# Design review: a minibinder for a CRISPR-associated protein

The target is a CRISPR-associated protein from the Bacteroidota/Chlorobiota group.

Target sequence: MLLNLSNHPSSSWPEKQIQEANRLFGDIRDMPFPHIDPEASEEDIQRLSEVYKEDILAMRPQAVHIMGELTFCFQLVFKLRQVGIPCLASTTHRTTEDLPNGTKISKFEFVRFRKYDL

Starting binder sequence: ANVTDRELLEAFAEEMIRAARAEGRNPEAIRELERVLNAGQLSLERLDAFMHALYGPPDGGEPDEDEQAEIEDNFADILRRAMRRLQ

The two are predicted to dock like this:
């Protein structure tokens, strides 16, 4: 099971990304990324990341997909590594296309999962 | 645990300096990051600020979607390199 800790629920992921996650990890479970108060202290971030590490440990995921606010991600990835839980980021390629009706759209193409550790 | 956190902060800063130099990023920001690292004055808030200074908009404003993606991609790569050093 891949645990998705990001602001993008897996229902919103491109089909290729969902298929790759299912291929590698079987299924996907979403965990909403916490709101990080811009005024939060480093101690607040440390405490919040410890709470999330403990909750994630209890779920026993094969890996955690983490993307969001950098100070929280830094702390949580470090803590999860110390307990042997792999952490991933995902990369996408953004392109802009013109539709026949003159509308412009952005397309996001999933490229890969990238390990934070290894 | 606190020593371990400081070790990762320092490794992260060193990898950020190395990457930013190789990419020709803002040399004033790189020198300031080095100064802060050598003075033992690193904090997570400062590393976040340096990531935005090196990989975010030049005026220090709010990053757009593409700028935010660049910040996050480089953060993940630099953190990965730093963690590999501490294995």
């Amino acid at each position: 099971m891949l645990l998705n800790l990001s602001n993008h629920p897996s229902s919103s992921w491109p089909e290729k990304q969902i298929q790759e996650a299912n291929r590698l990890f079987g299924d996907i479970r979403d965990m909403p990324f916490p709101h990080i108060d811009p005024e939060a202290s480093e101690e607040d971030i440390q405490r919040l990341s410890e709470v999330y590490k403990e909750d994630i440990l209890a779920m026993r995921p094969q890996a955690v997909h983490i993307m969001g606010e950098l100070t929280f991600c830094f702390q949580l990835v470090f803590k999860l590594r110390q307990v042997g839980i792999p952490c991933l980021a995902s990369t996408t390629h953004r392109t802009t296309e013109d539709l026949p009706n003159g509308t412009k759209i952005s397309k996001f193409e999933f490229v890969r999962f990238r390990k934070y550790d290894l | 645990a606190n020593v371990t956190d400081r070790e990762l902060l320092e490794a992260f800063a060193e990898e950020m300096i190395r990457a930013a130099r190789a990419e020709g990023r803002n040399p004033e920001a790189i020198r300031e990051l080095e100064r802060v690292l050598n003075a033992g004055q690193l904090s997570l808030e400062r590393l976040d600020a340096f990531m935005h200074a090196l990989y975010g908009p030049p005026d220090g404003g709010e990053p757009d979607e593409d700028e935010q993606a660049e910040i996050e991609d480089n953060f993940a790569d630099i953190l990965r390199r730093a963690m590999r050093r501490l294995q």

All structures and binding effects described here are predicted by computation, and none has been measured.

## Around the target's Leu70 and Phe74

Round 1 changes binder Leu47 to Arg in helix 3, and predicted affinity decreases sharply. Leu47 has no consistent contact with the target, and the variant cannot be placed reliably, so contacts do not explain the loss. A charge here may disturb the binder's own packing. The starting design remains the parent sequence, which is replaced only when a variant improves on it.

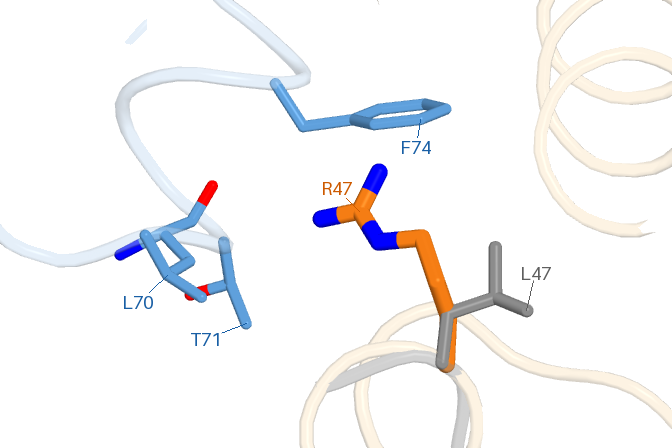
Binder Leu47 to Arg, overlaid on the parent's pose, with the old side chain gray, the new one orange, and target Leu70, Thr71 and Phe74 blue. Here and below, any dashes link polar atoms that lie close in one sampled model; the discussion ignores those that don't recur across predictions.

Round 2 combines Leu9 to His in helix 1 with Phe75 to Arg in helix 4, and the modelled interaction gets much weaker. Both original residues touch target Phe74, and binder Phe75 also meets target Leu70 and Cys73. No dependable binding mode emerges. Polar groups probably suit this hydrophobic patch poorly, though either substitution could be responsible.

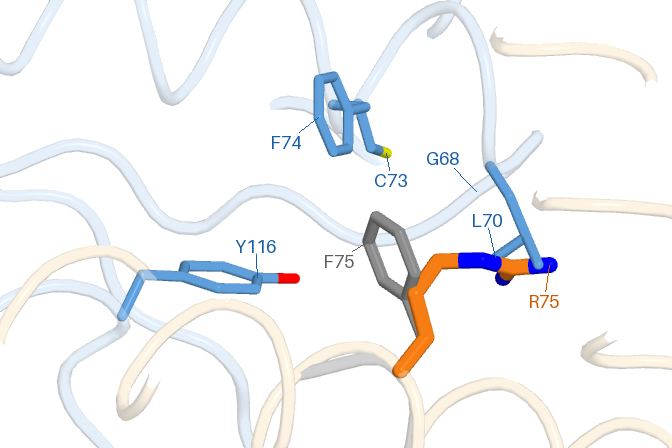
Binder Phe75 to Arg, overlaid on the parent's pose, with target Leu70, Cys73 and Phe74.

In round 3, Phe75 to Trp with Leu86 to Trp is predicted to destabilize the complex greatly. Binder Leu86, near the end of helix 4, only grazes target Arg81, whereas Phe75 sits in the hydrophobic patch. The larger ring may not fit there, but the variant's placement is uncertain and neither tryptophan is tested alone.

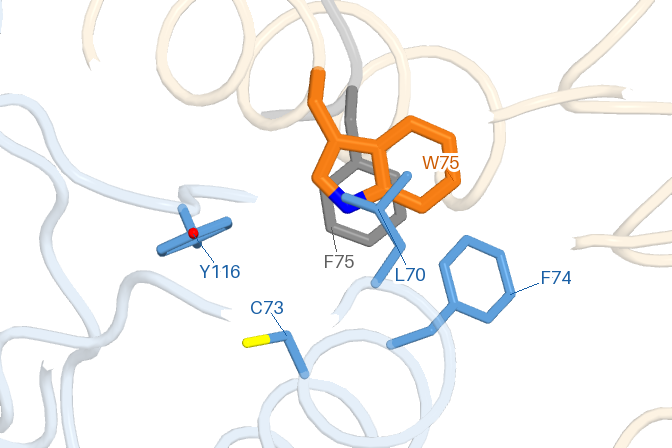
Binder Phe75 to Trp beside target Leu70, Cys73, Phe74 and Tyr116.

## Along binder helix 4

Round 4 substitutes Arg84 to Pro, with a large decrease in predicted affinity. The arginine rests against target Leu118, while the proline's contacts cannot be assigned. Proline lacks the backbone amide hydrogen that a helix uses, so it plausibly distorts the end of helix 4.

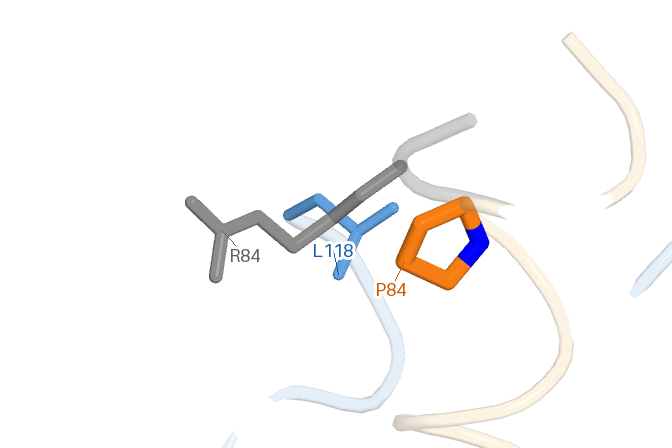
Binder Arg84 to Pro next to target Leu118.

Round 5 pairs Thr4 to Ser with Phe75 to Leu, and the modelled interaction becomes far weaker. Binder Thr4, in the opening loop, only brushes target Phe78. Leucine keeps position 75 hydrophobic but may cover target Leu70, Cys73 and Phe74 less well than a ring. With two substitutions and no trustworthy structure, that reading is tentative.

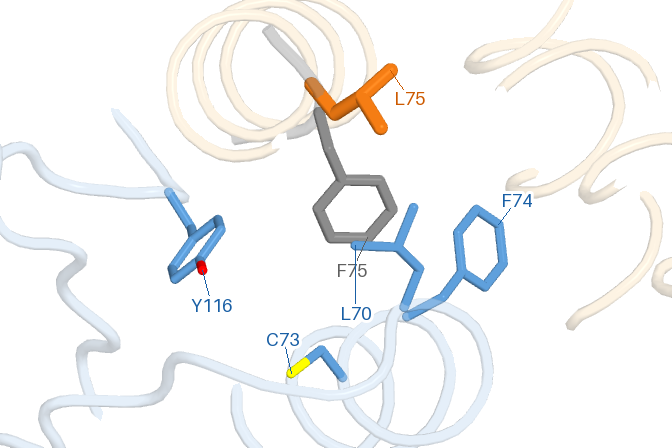
Binder Phe75 to Leu, overlaid on the parent's pose, with target Leu70, Cys73, Phe74 and Tyr116.

Round 6 makes Ala76 to Ser and Met83 to Leu, and predicted affinity decreases. In the parent sequence, Ala76 touches target Tyr116, and Met83 lies against target Val77 and Arg81. The variant's arrangement is unresolved. The cost could come from the added hydroxyl, from branching a flexible side chain, or from both.

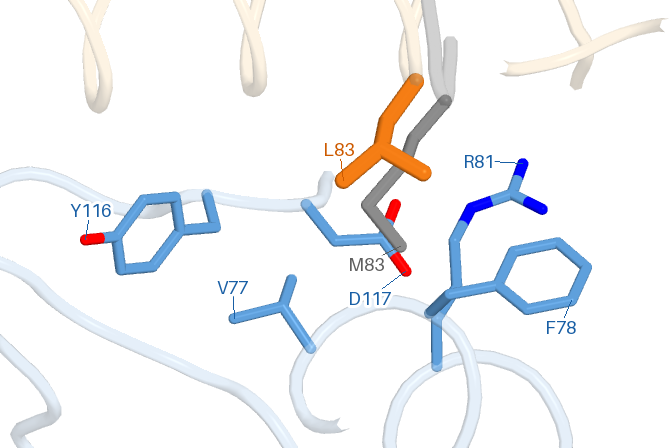
Binder Met83 to Leu with target Val77, Phe78, Arg81 and Tyr116.

Arg80 to Lys, in round 7, is predicted to destabilize the complex severely. Binder Arg80 lies along target Lys115, Tyr116 and Leu118 and hydrogen bonds to the Leu118 backbone. Lysine keeps the charge yet yields no clear binding mode, which suggests that positive charge alone does not satisfy this site.

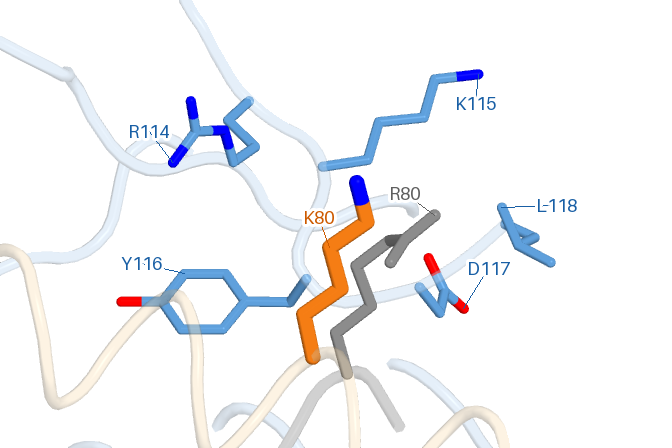
Binder Arg80 to Lys alongside the target segment from Arg114 through Leu118.

With Ala76 to Leu in round 8, the modelled interaction gets much weaker. Alanine meets target Tyr116 with only a methyl group for a side chain. Leucine may crowd that close approach, although the model is too uncertain to show a clash.

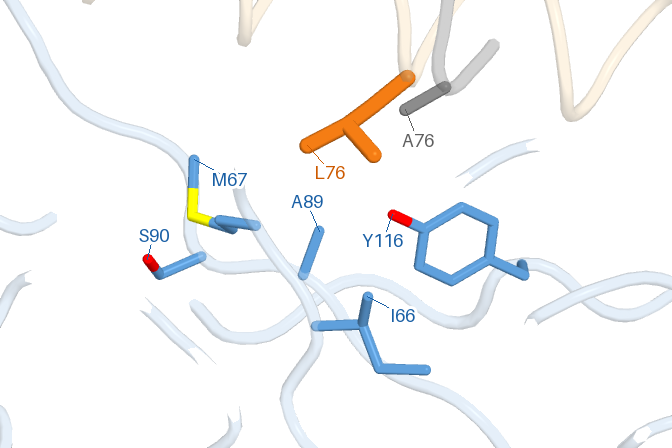
Binder Ala76 to Leu with target Ile66, Met67, Ala89 and Tyr116.

Round 9 reverses a charge in helix 4, Glu65 to Lys, and predicted affinity decreases steeply. Glu65 has no persistent partner on the target and the variant has no reliable placement, so the contacts leave this result unexplained.

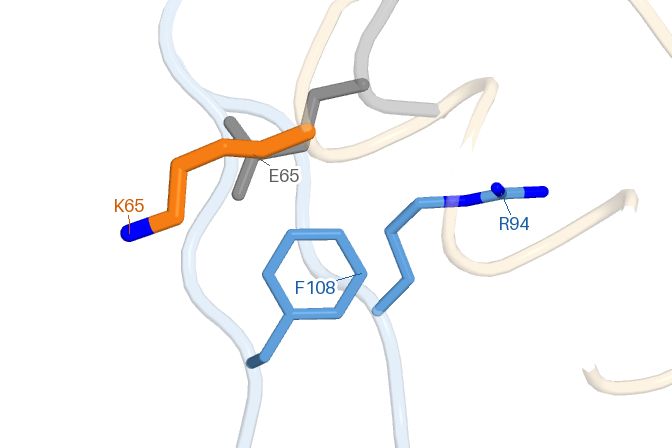
Binder Glu65 to Lys with target Arg94 and Phe108.

Round 10 joins Met83 to Gly with Arg84 to Gln, a pair predicted to destabilize the complex strongly. The original side chains cover target Val77, Arg81 and Leu118 between them, and the new contacts are undetermined. Glycine removes a packing surface and tends to loosen helices, but its effect cannot be separated from that of glutamine.

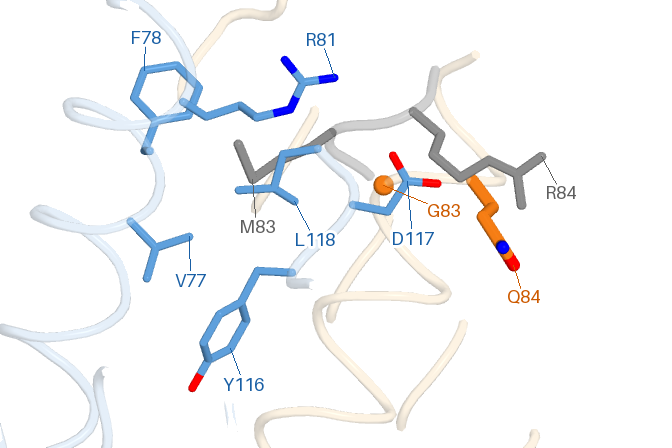
Binder Met83 to Gly and Arg84 to Gln with target Val77, Arg81, Tyr116 and Leu118.

Round 11 tries Ala76 to Tyr, and the modelled interaction gets weaker. No well-defined arrangement replaces alanine's contact with target Tyr116. Limited room is again plausible, but tyrosine costs less than the smaller leucine, so size cannot be the whole explanation.

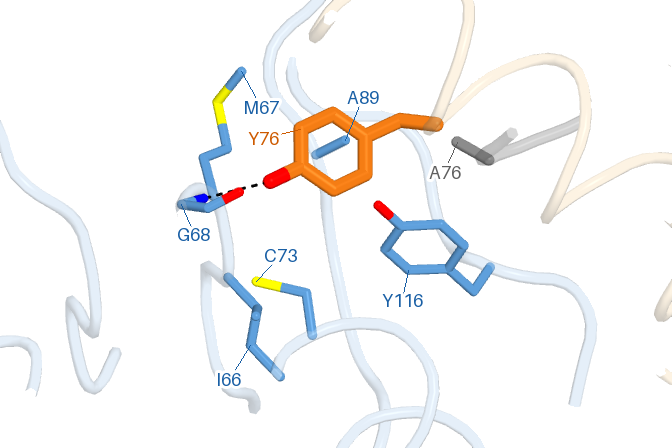
Binder Ala76 to Tyr with target Met67, Gly68, Cys73 and Tyr116.

## The target's helical face and C-terminal tail

In round 12, Leu44 to Asn in helix 3 greatly decreases predicted affinity. Binder Leu44 nestles against target Thr71, Phe74 and Gln75 and makes a backbone hydrogen bond with target Glu42. The variant cannot be positioned with confidence. Asparagine offers the same backbone groups, so lost hydrophobic packing is the likelier cause.

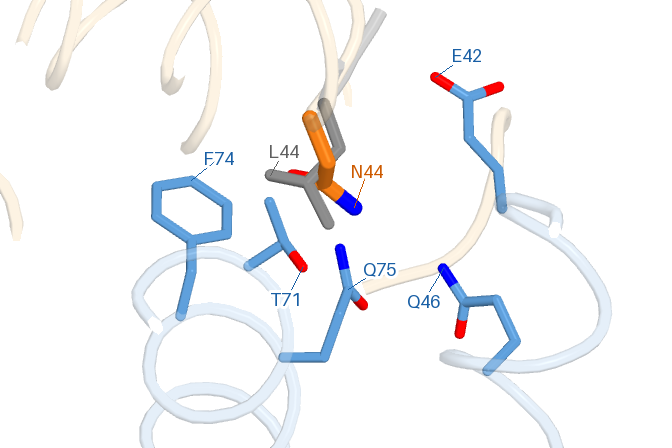
Binder Leu44 to Asn with target Glu42, Thr71, Phe74 and Gln75.

Round 13 changes Arg80 to Ile in helix 4, and the modelled interaction gets much stronger. Isoleucine gives up the contact and hydrogen bond with target Leu118, keeps target Lys115 and Tyr116, and adds target Arg114. Elsewhere, binder Glu72 now meets target Gly68.

A compact hydrophobic side chain can probably lie against the tyrosine ring and the aliphatic stems of the two basic residues without bringing another positive charge near them. That also fits the poor result for lysine, which retains the charge and may lose arginine's hydrogen bond. Ile80 enters the parent sequence.

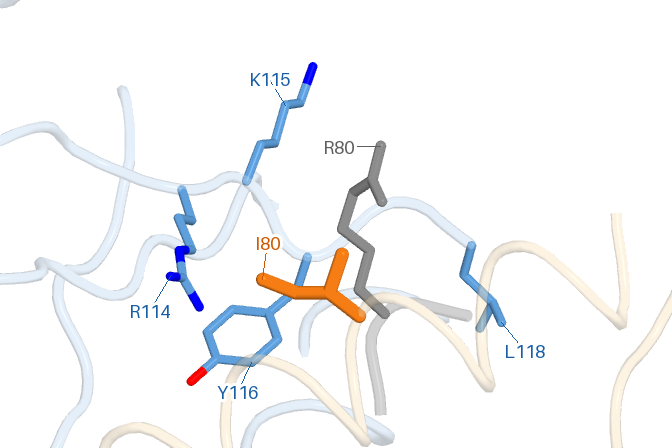
Binder Arg80 to Ile beside target Arg114, Lys115, Tyr116 and Leu118.

Round 14 makes Asp5 to Met in helix 1, and predicted affinity increases substantially. Asp5 hydrogen bonds to target Gln46 in the starting design, but in the current parent it only touches target Phe78. Methionine spans target Phe74, Gln75 and Phe78, and its flexible, nonpolar chain likely suits these aromatic rings better than a carboxylate does.

Farther away, binder Glu70 gains a salt bridge with target Arg94 and binder Gln87 reaches target Asp117, while binder Ala76 leaves target Tyr116. Some of the benefit may therefore come from a wider adjustment of the interface. Met5 is carried forward with Ile80.

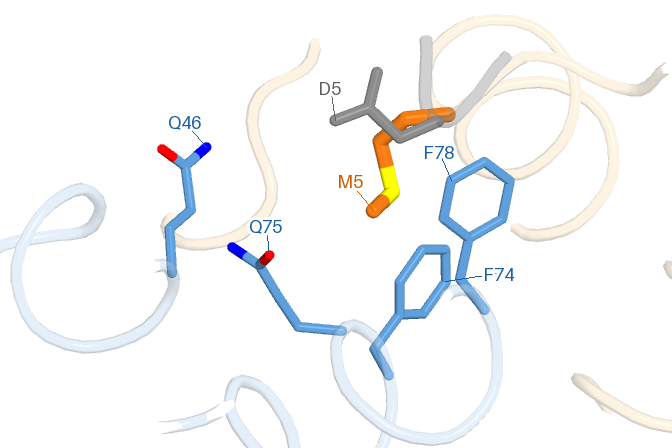
Binder Asp5 to Met with target Gln46, Phe74, Gln75 and Phe78.

Glu45 to Asp in helix 3, the substitution in round 15, leaves predicted affinity about the same. Glutamate scarcely reaches target Glu42, while aspartate sits against it and makes a backbone hydrogen bond. This also brings two negative charges together, which may cancel the benefit. The parent sequence is unchanged.

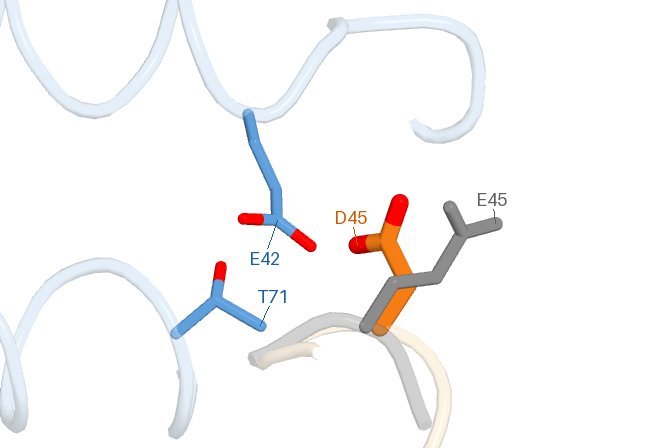
Binder Glu45 to Asp near target Glu42 and Thr71.

Round 16 combines Met83 to Arg with Gln87 to His at the binder's C-terminal end, and is predicted to destabilize the complex heavily. Met83 by now contacts target Val77, Tyr116, Asp117 and Leu118, of which arginine retains only Asp117. Gln87 touches target Asp117 and hydrogen bonds to its backbone, whereas histidine merely skims target Leu118.

New contacts from binder Ala76 to target Tyr116 and from binder Ile80 to target Lys115 do not compensate. Both the lost hydrophobic packing and the lost hydrogen bond may matter, and neither substitution is kept.

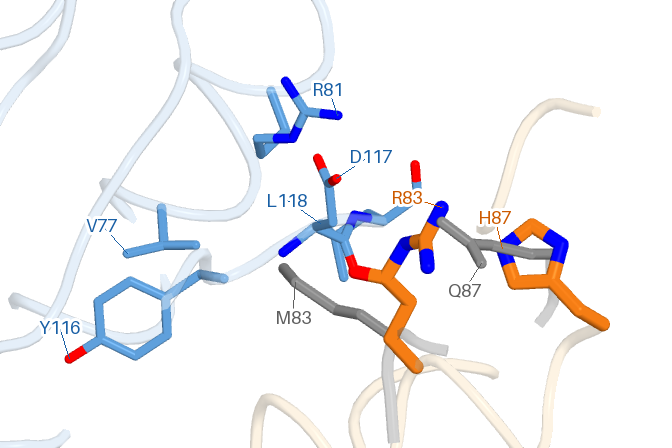
Binder Met83 to Arg and Gln87 to His with target Val77, Tyr116, Asp117 and Leu118.

## Binder helices 1 and 3 near target Phe74 and Glu42

Round 17 pairs Phe12 to Leu with Glu45 to Asp, and the modelled interaction gets stronger. Leucine preserves the contact with target Phe74, and Asp45 again places its charge near target Glu42. Binder Ala76 and Ile80 regain target Tyr116 and Lys115, respectively, while binder Phe75 loses target Cys73 and binder Leu79 loses target Val77.

Since Asp45 alone makes little difference in the same parent, the gain probably depends on Leu12, by itself or in combination. A smaller side chain may let the helices settle differently around target Phe74. Both substitutions join the parent sequence.

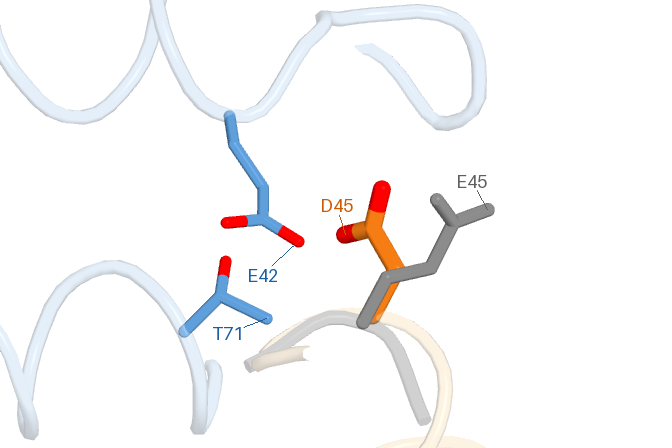
Binder Glu45 to Asp, shown with target Glu42 and Thr71.

Round 18 changes Leu9 to Gln in helix 1, with essentially no change in predicted affinity. Glutamine still leans on target Phe74, perhaps through its methylene groups, and binder Asp48 picks up a contact with target Leu70. Position 9 thus appears to tolerate at least one polar residue. The parent sequence keeps leucine.

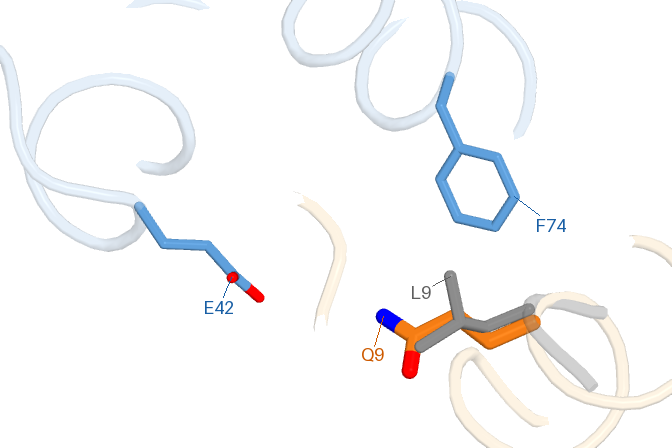
Binder Leu9 to Gln with target Glu42 and Phe74.

## The whole interface

The best design comes from round 17 and carries Asp5 to Met, Phe12 to Leu, Glu45 to Asp and Arg80 to Ile. Its interface is modelled with confidence, and its predicted affinity is far above that of the starting design.

Final binder sequence: ANVTMRELLEALAEEMIRAARAEGRNPEAIRELERVLNAGQLSLDRLDAFMHALYGPPDGGEPDEDEQAEIEDNFADILIRAMRRLQ

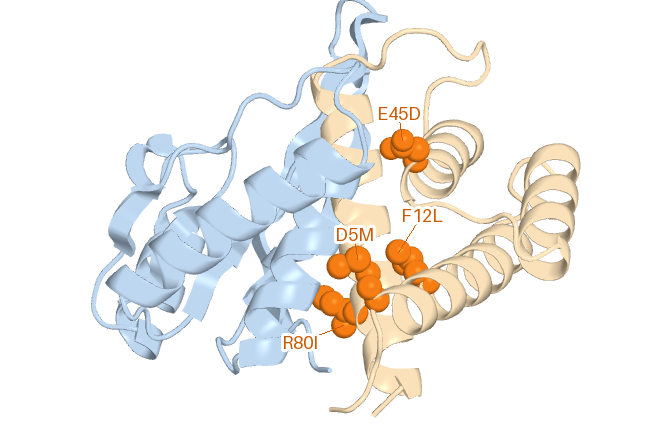
The final complex, with the target pale blue, the binder pale orange, and side chains that differ from the start as orange spheres.

The predictions favor hydrophobic coverage of target Leu70, Phe74 and Phe78, supplied chiefly by binder Met5, Leu8, Leu12, Leu44, Met51, Phe75 and Leu79. Position 5 does better with a flexible nonpolar chain than with aspartate, and position 44 with leucine than with asparagine. Leucine suits position 12, at least alongside Asp45, while position 9 accepts leucine or glutamine. Phe75 is worth retaining, although its replacements all come paired with other substitutions.

Against the target's tail, from Arg114 through Leu118, the models prefer an uncharged, branched side chain at binder position 80 and a small alanine at 76. Methionine appears to suit 83, again on paired evidence. Binder Glu70 and Asp77 add salt bridges with target Arg94 and Arg114, respectively, though their contributions are untested. The predictions argue against arginine at binder position 47, lysine at 65 or 80, bulky residues at 76 and proline at 84.